The target was a bacterial FAS1 domain-containing protein, and the sequence used may be only one domain of it. Its binding site combined a largely hydrophobic helical stretch near the N-terminus with neighbouring helices, strands and loops of the domain.

Target sequence: MFAQISTTTQRLKRTLMLATAAVAFAAMPALAHEHGGKKDIVDTAVAAGQFNTLVTAVTAAGLAETLKGEGPFTVFAPNDAAFAKVPKADLDALLADKEKLTAVLTYHVVPGKLMAADLAGKTSLKTVQGGELMLDTSNGVTVDGAKVISADIETSNGVIHVIDSVVLPK

The starting design was an 84-residue minibinder with two helices, the first of which supplied most of the contacts.

Starting binder: SEEEKEEIIKENERIIAELFNILVRLIMGENVLEDLIRELESAGDANEPEVQEVIRLLKRMLYYTQRMERAIKRMIKYYIRLNQ

Predicted structure:
């Protein structure tokens, strides 16, 4: 409504309806649905061929089933070049610690389907890990300083944005 | 046996996936509640008693949603540790 302000009562009724829907959505059982022909996040990452380290990490953490779930998820996916910037000793140590690996991987996952256009006006994104990615959209898109180099890769259960470096929970 | 251990690990991974689905929905619900609170607090009628009452109700809803989120995270941690 750009020309008119709703009455206080009408606004409060709308607000209570939206709040009820949000809480009810959280309590709903998962609905089975199929999108024929479209790959999920995991299968899309495998087929792209540039996320070999990410796929290895997801498998090692036991998170493949999670990322094939209903979602929707927005995944900021480091490609293999991004992982190459991580010192080998640090990467090996991470892959050996399933709890820490899960924390790092879920820090790259944001609930909801957020296309690049949906990021405008936001300054941070809550992750599945629990921490927040600091978002900067002033000159391209960065998350915690990692540059989004390819955006809006749609999948059956979410969106992949390719980033040029690994981001770590604080 | 090793077959029984492998089957338990797979079942725990399925439980973890279900818990993450619940967690995603909880976080999305929290985001909606936070946006609604922000909208009411920034409006010109924010100081009206009936608006303040709805803000308090939304904040209570948010508080309990966040408590459930923390419990789900603890359950996820528990099942991850069972598989280590």
């Amino acid at each position: 409504m750009f020309a008119q302000i709703s009455t206080t009562t009408q606004r409060l009724k709308r607000t209570l309806m939206l709040a009820t829907a949000a809480v009810a959505f959280a309590a709903m059982p998962a609905l089975a649905h199929e999108h024929g022909g479209k790959k999920d996040i995991v299968d899309t990452a495998v087929a792209a061929g540039q996320f070999n380290t990410l796929v290895t990490a997801v498998t090692a953490a036991g998170l493949a089933e999670t990322l094939k779930g209903e979602g929707p998820f927005t995944v900021f996916a480091p490609n293999d070049a991004a992982f190459a910037k991580v010192p080998k000793a640090d990467l090996d140590a991470l892959l050996a610690d399933k709890e820490k690996l899960t924390a790092v991987l879920t820090y790259h996952v944001v609930p909801g389907k957020l296309m690049a256009a949906d990021l405008a006006g936001k300054t941070s994104l809550k992750t599945v890990q629990g921490g927040e990615l600091m978002l900067d959209t002033s000159n391209g898109v960065t998350v915690d300083g990692a540059k989004v180099i390819s955006a809006d890769i749609e999948t059956s259960n979410g969106v992949i944005h390719v980033i040029d470096s690994v981001v770590l929970p604080k | 046996s090793e077959e029984e251990k492998e089957e338990i690990i797979k079942e725990n991974e399925r439980i973890i996936a279900e818990l993450f689905n619940i967690l995603v929905r909880l976080i999305m619900g929290e985001n909606v509640l936070e946006d609604l609170i922000r909208e009411l607090e920034s409006a010109g009628d924010a100081n009206e008693p009936e608006v303040q009452e709805v803000i308090r109700l939304l904040k209570r809803m948010l508080y309990y949603t966040q408590r459930m989120e923390r419990a789900i995270k603890r359950m996820i941690k528990y099942y991850i540790r069972l598989n280590q």

Every structure and every effect on binding described here was computed, not measured. At each step, a script made one or more swaps in the template, meaning the best design so far, and the variant was compared with it.

## Step 1: L23F

Leu23, in the binder's first helix, only grazed the target's Val128. With L23F, the design was less likely to bind, by the model, and the starting design remained the template. The variant could not be placed on the target with confidence, so there were no new contacts to interpret. The larger, stiffer ring may have been hard to accommodate.

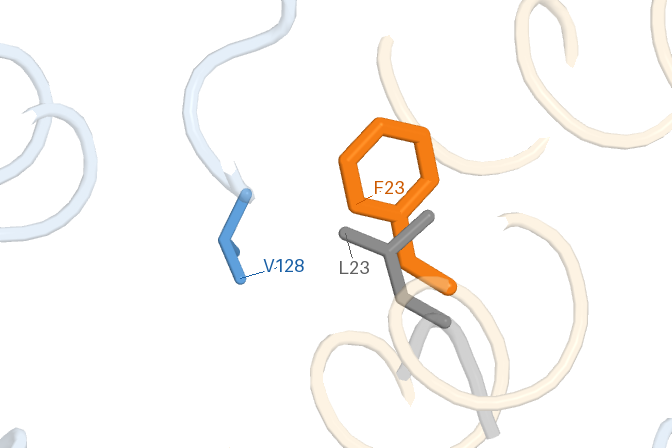
L23F near the target's Val128, with the old side chain in gray, the new one in orange and target residues in blue. In every panel, a dashed line is a polar contact in that particular model; the description keeps to bonds found in a majority of the models.

## Step 2: F20H

Phe20 of the first helix lay against the target's Leu63, Thr66, Thr106 and Val128. The modelled interface improved greatly with F20H, and this variant became the template. His20 concentrated on Thr66, touching it and forming a hydrogen bond to it, while the binder's distant Gln84 gained a hydrogen bond to the target's Asp97. With two threonines among its hydrophobic residues, this patch may suit a ring bearing a polar group better than a pure hydrocarbon one.

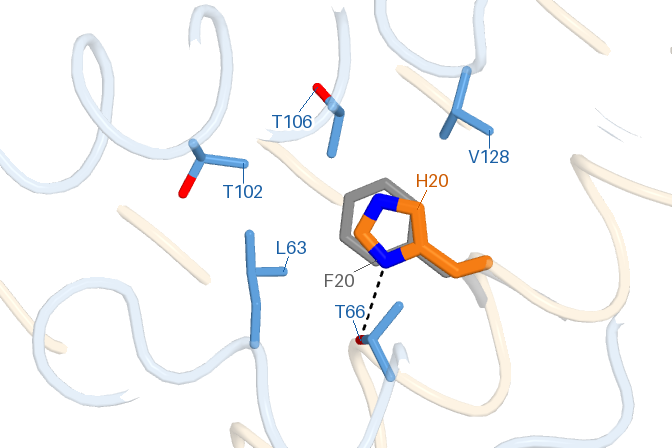
F20H with the target's Leu63, Thr66, Thr102, Thr106 and Val128.

## Step 3: E13S

Earlier in the same helix, Glu13 rested on the target's Gly62. E13S gave a poorer predicted binder and was dropped. Ser13 only brushed the target's Gly62 and Glu65. The binder's Glu30 gained contact with the target's Lys126, but the bond from Gln84 to Asp97 disappeared. Serine was probably too short to cover the surface that glutamate had reached.

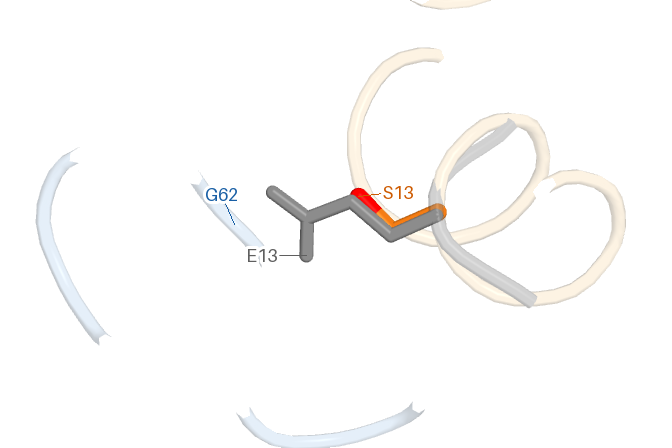
E13S beside the target's Gly62.

## Step 4: E18T and G29Q

Both swaps fell in the first helix, where Glu18 had no lasting contact with the target and Gly29 scarcely reached its Ala22. The pair was predicted to bind more tightly, and both swaps entered the template. Thr18 still made no persistent contact, whereas Gln29 lay across the target's Ala22, Val23 and Ala26. The binder's Glu30 and Asn31 also engaged the target's Lys126, the latter by a hydrogen bond, while its Met61 lost the target's Val23. Glutamine covers more surface than glycine and favors a helix, which makes G29Q a plausible contributor, but neither swap was tested alone.

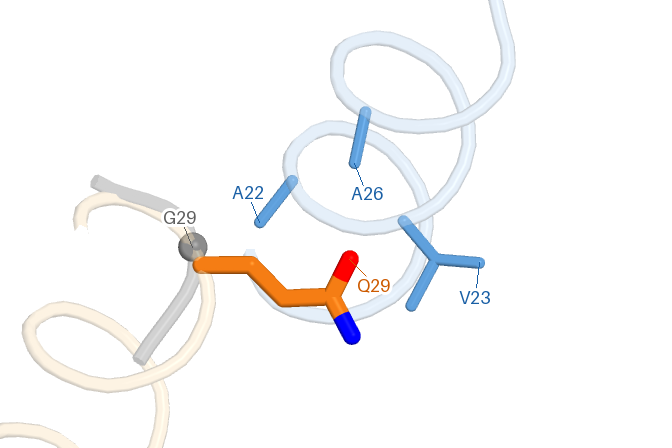
G29Q with the target's Ala22, Val23 and Ala26.

## Step 5: N31F and R81M

The binder's Asn31 was hydrogen-bonded to the target's Lys126, and Arg81, in the second helix, leaned on the target's Glu99 and formed a salt bridge with it. With N31F and R81M together, the design was far less likely to bind, by the model, and the template stood. No reliable pose emerged. Each swap replaced the polar partner of a charged target residue with a hydrophobic group, so either or both could have been responsible.

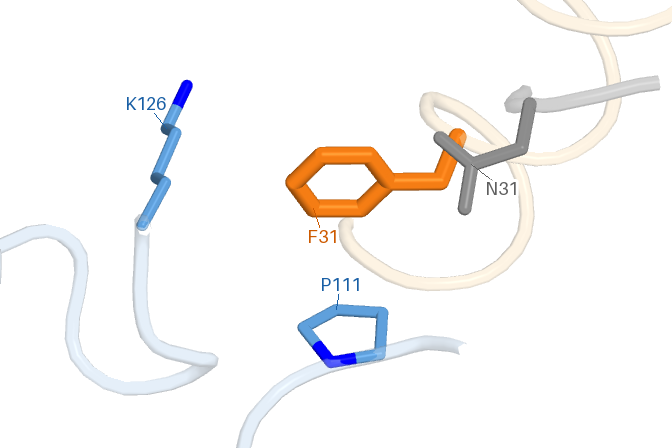
N31F near the target's Pro111 and Lys126.

## Step 6: A17T and V54A

Ala17 of the first helix sat against the target's Glu65 and Thr66, and Val54 of the second touched its Leu12. The modelled interface deteriorated sharply under A17T and V54A, and neither was kept. Thr17 formed hydrogen bonds to the target's Thr66, including its backbone, but the binder's His20 lost its own bond to that residue and Glu13 left the target's Gly62. Ala54 hardly reached Leu12. Crowding around Thr66 and thinner hydrophobic packing were both possible causes, which this pair could not separate.

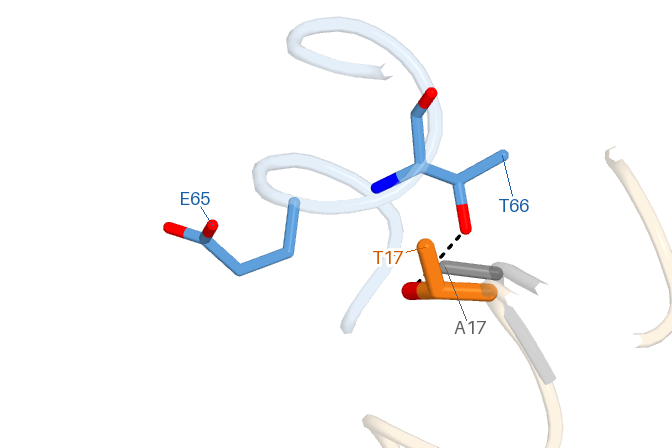
A17T beside the target's Glu65 and Thr66.

## Step 7: H20Y

In the template, His20 was hydrogen-bonded to the target's Thr66 and touched both it and Val128. H20Y left predicted binding about the same, so histidine stayed. Tyr20 covered the target's Leu63, Thr66, Thr106 and Val128, as phenylalanine had, with no hydrogen bond to Thr66. The binder's Gln84 lost its bond to Asp97, and Arg81 no longer lay against Glu99. The Thr66 bond was therefore apparently dispensable. What tyrosine shares with histidine, a ring with a polar group, may matter more, though the contacts did not explain its advantage over phenylalanine.

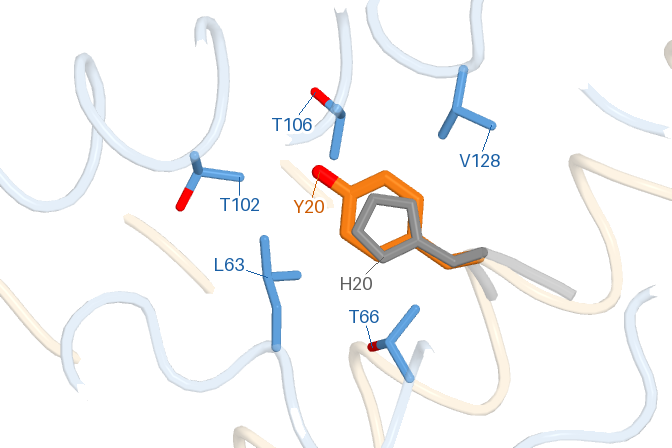
H20Y with the target's Leu63, Thr66, Thr102, Thr106 and Val128.

## Step 8: A17L and R81L

Leucine replaced both the binder's Ala17, which met the target's Glu65 and Thr66, and its Arg81, the salt-bridge partner of Glu99. The result was a much poorer predicted binder and was discarded. The model found no convincing arrangement of the complex. Leucine may have been too bulky at position 17, and at position 81 it could not pair with a negative charge, but their separate effects were unknown.

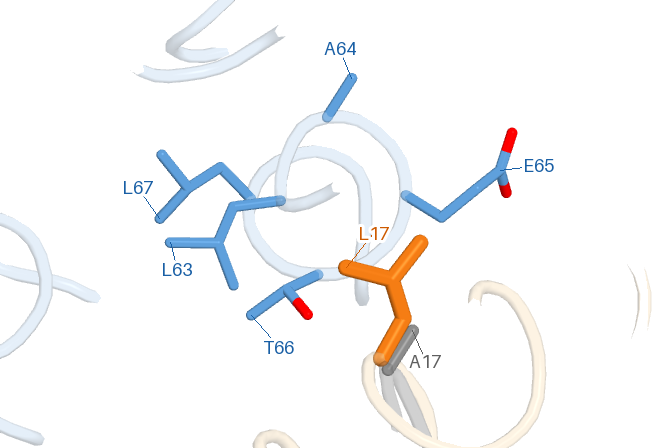
A17L, with the variant laid onto the earlier design's pose, beside the target's Leu63, Ala64, Glu65, Thr66 and Leu67.

## Step 9: H20N and E34A

These swaps removed His20, which contacted the target's Thr66 and Val128, and Glu34, a first-helix residue salt-bridged to its Lys126. The variant was predicted to bind far more weakly, leaving the template unchanged. Asn20 touched Thr66 without a hydrogen bond, and Ala34 had no lasting contact. The binder's Glu69 took over the salt bridge to Lys126, but the hydrogen bonds from Asn31 to Lys126 and from Gln84 to Asp97 were lost. Both the missing ring and the disturbance around Lys126 may have contributed.

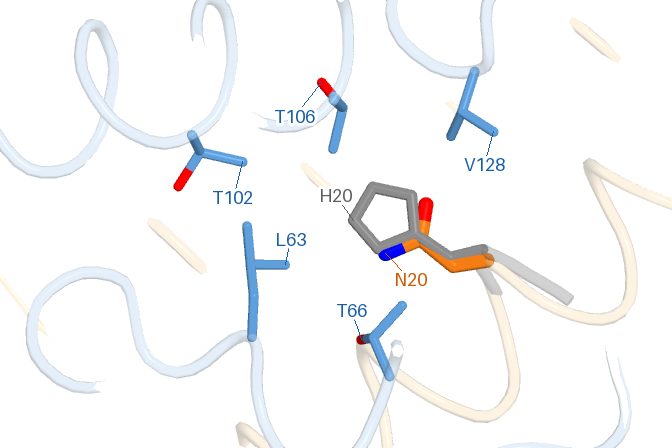
H20N with the target's Leu63, Thr66, Thr102, Thr106 and Val128.

## Step 10: H20T

H20T alone replaced the ring that lay on the target's Thr66 and Val128. The modelled interface deteriorated markedly, and His20 was retained. Thr20 touched only Thr66, with no hydrogen bond. At the binder's far end, Gln84 lost the target's Asp97 and Lys98, and Arg81 no longer rested on Glu99. Polarity alone seemed insufficient at position 20, probably because a short side chain cannot fill the space a ring occupies.

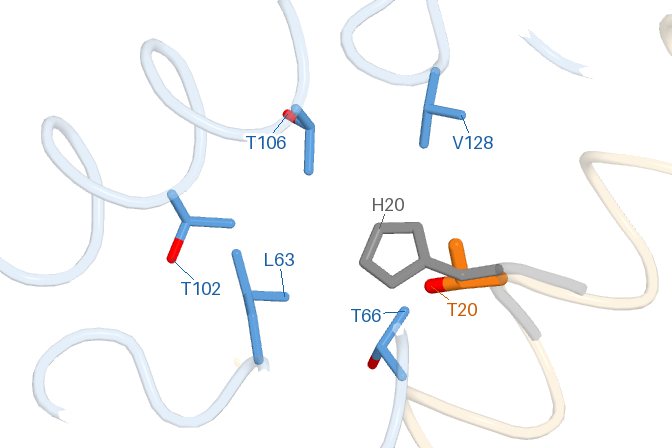
H20T with the target's Leu63, Thr66, Thr102, Thr106 and Val128.

## Step 11: A17F

The binder's Ala17, lying against the target's Glu65 and Thr66, became phenylalanine. By the model, A17F was much less likely to bind, and it was set aside. Phe17 touched the same two residues, and the binder's Arg25 gained a hydrogen bond to the backbone of the target's Pro29. However, Glu13 lost Gly62, and the hydrogen bonds from His20 to Thr66 and from Asn31 to Lys126 broke. This single swap suggested that extra bulk at position 17 disturbs the seating of the helix, consistent with the paired threonine and leucine variants.

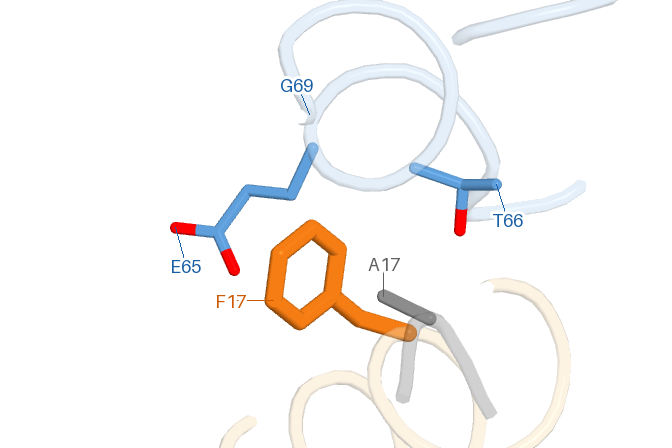
A17F near the target's Glu65, Thr66 and Gly69.

## Step 12: M28S

Met28 of the first helix nestled among the target's Phe25, Pro72, Pro111 and Gly112. Predicted binding became far weaker with M28S, so the template kept its methionine. Ser28 made only glancing contact with Pro111. Farther away, the binder's Glu50 left the target's Thr8, and Arg81 no longer lay against Glu99. A small polar group most likely left empty a hydrophobic hollow that the long, flexible methionine had filled.

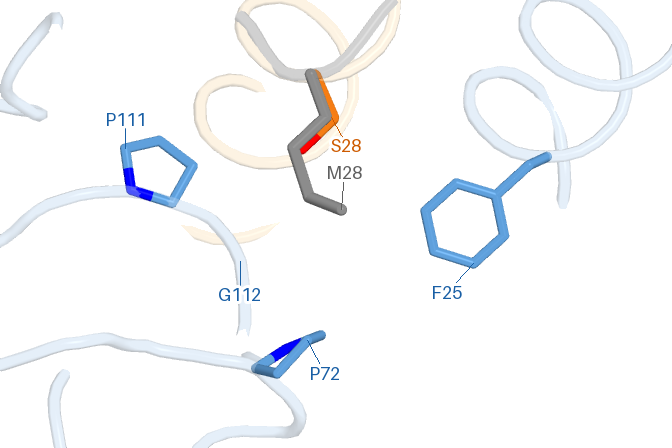
M28S among the target's Phe25, Pro72, Pro111 and Gly112.

## Step 13: I27V and L57K

Ile27 of the first helix contacted the target's Pro111 and Lys126, while Leu57 of the second just skimmed its Leu16. Together, I27V and L57K produced a far poorer predicted binder, and neither was carried forward. Val27 kept both partners, and Lys57 had no persistent target contact. These small differences did not explain so large an effect. A charge at position 57 may have upset the binder's own packing, or the shorter valine may have fitted less snugly.

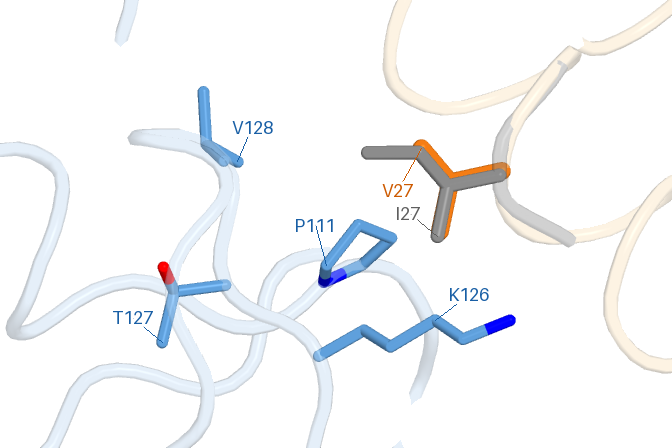
I27V near the target's Pro111, Lys126, Thr127 and Val128.

## Step 14: N21Q

Asn21, in the first helix, formed hydrogen bonds to the backbone of the target's loop residues Glu70 and Gly71. With N21Q the modelled interface improved, and the variant became the template. Gln21 preserved those bonds and also settled against both residues, although the binder's Arg81 lay less closely on Glu99. The extra methylene probably let the same amide group reach the backbone while covering more of the loop.

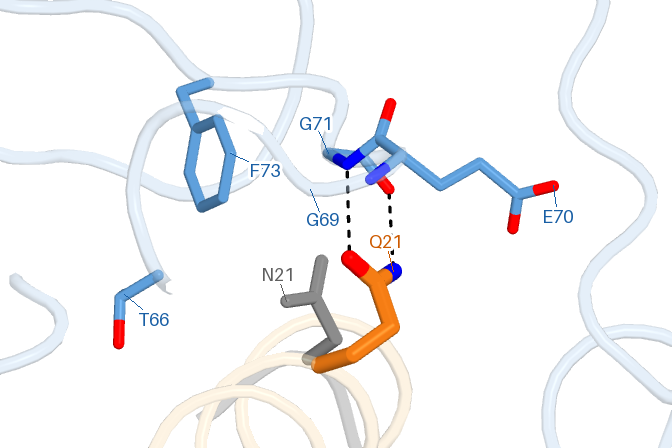
N21Q with the target's Thr66, Gly69, Glu70, Gly71 and Phe73.

## Step 15: V24T

The first helix's Val24 sat on the target's Phe73 and Pro111. The V24T variant was about as likely to bind as the template, by the model, and valine stayed. Thr24 kept both contacts, and the binder's His20 regained contact with the target's Val128. Threonine has nearly the same branched shape as valine, which suggested that shape mattered more here than strict hydrophobicity.

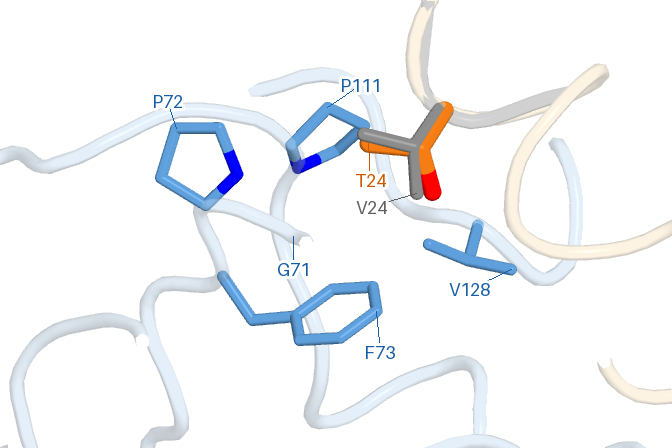
V24T with the target's Gly71, Pro72, Phe73, Pro111 and Val128.

## The best design and what the target favored

The best design came from step 14 and carried E18T, F20H, N21Q and G29Q. It was predicted to bind far more tightly than the starting design, and its interface was modelled with confidence.

Final binder: SEEEKEEIIKENERIIATLHQILVRLIMQENVLEDLIRELESAGDANEPEVQEVIRLLKRMLYYTQRMERAIKRMIKYYIRLNQ

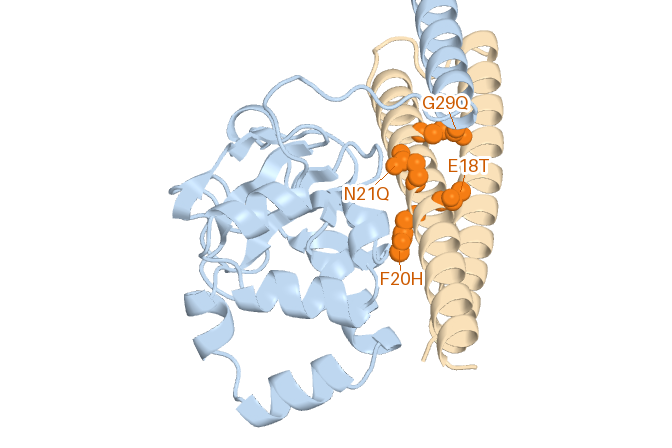
The whole final complex, with the target in pale blue, the binder in pale orange and the side chains that differ from the start as orange spheres.

The predictions favored a closely seated first helix, with a small alanine at binder position 17 against the target's Glu65 and Thr66, and a polar ring, histidine or tyrosine, at position 20. They preferred glutamine to asparagine at 21 for the Glu70 and Gly71 backbone, accepted valine or threonine at 24, and favored a long hydrophobic side chain at 28 among the target's Phe25, Pro72 and Pro111. Glutamine at 29 looked useful, though it was tested only alongside E18T.

Along the target's N-terminal helix, the binder's Val32, Leu33, Leu36, Leu40, Val51, Val54 and Met61 supplied hydrophobic contacts, none tested singly. Evidence from paired swaps also leaned toward keeping Ile27 and Leu57, Asn31 and Glu34 for the target's Lys126, and Arg81 for its Glu99. The changes to avoid, according to the predictions, were added bulk at binder positions 17 and 23, short side chains at 13, 20 and 28, and, more tentatively, hydrophobic replacements for the partners of the target's charged residues.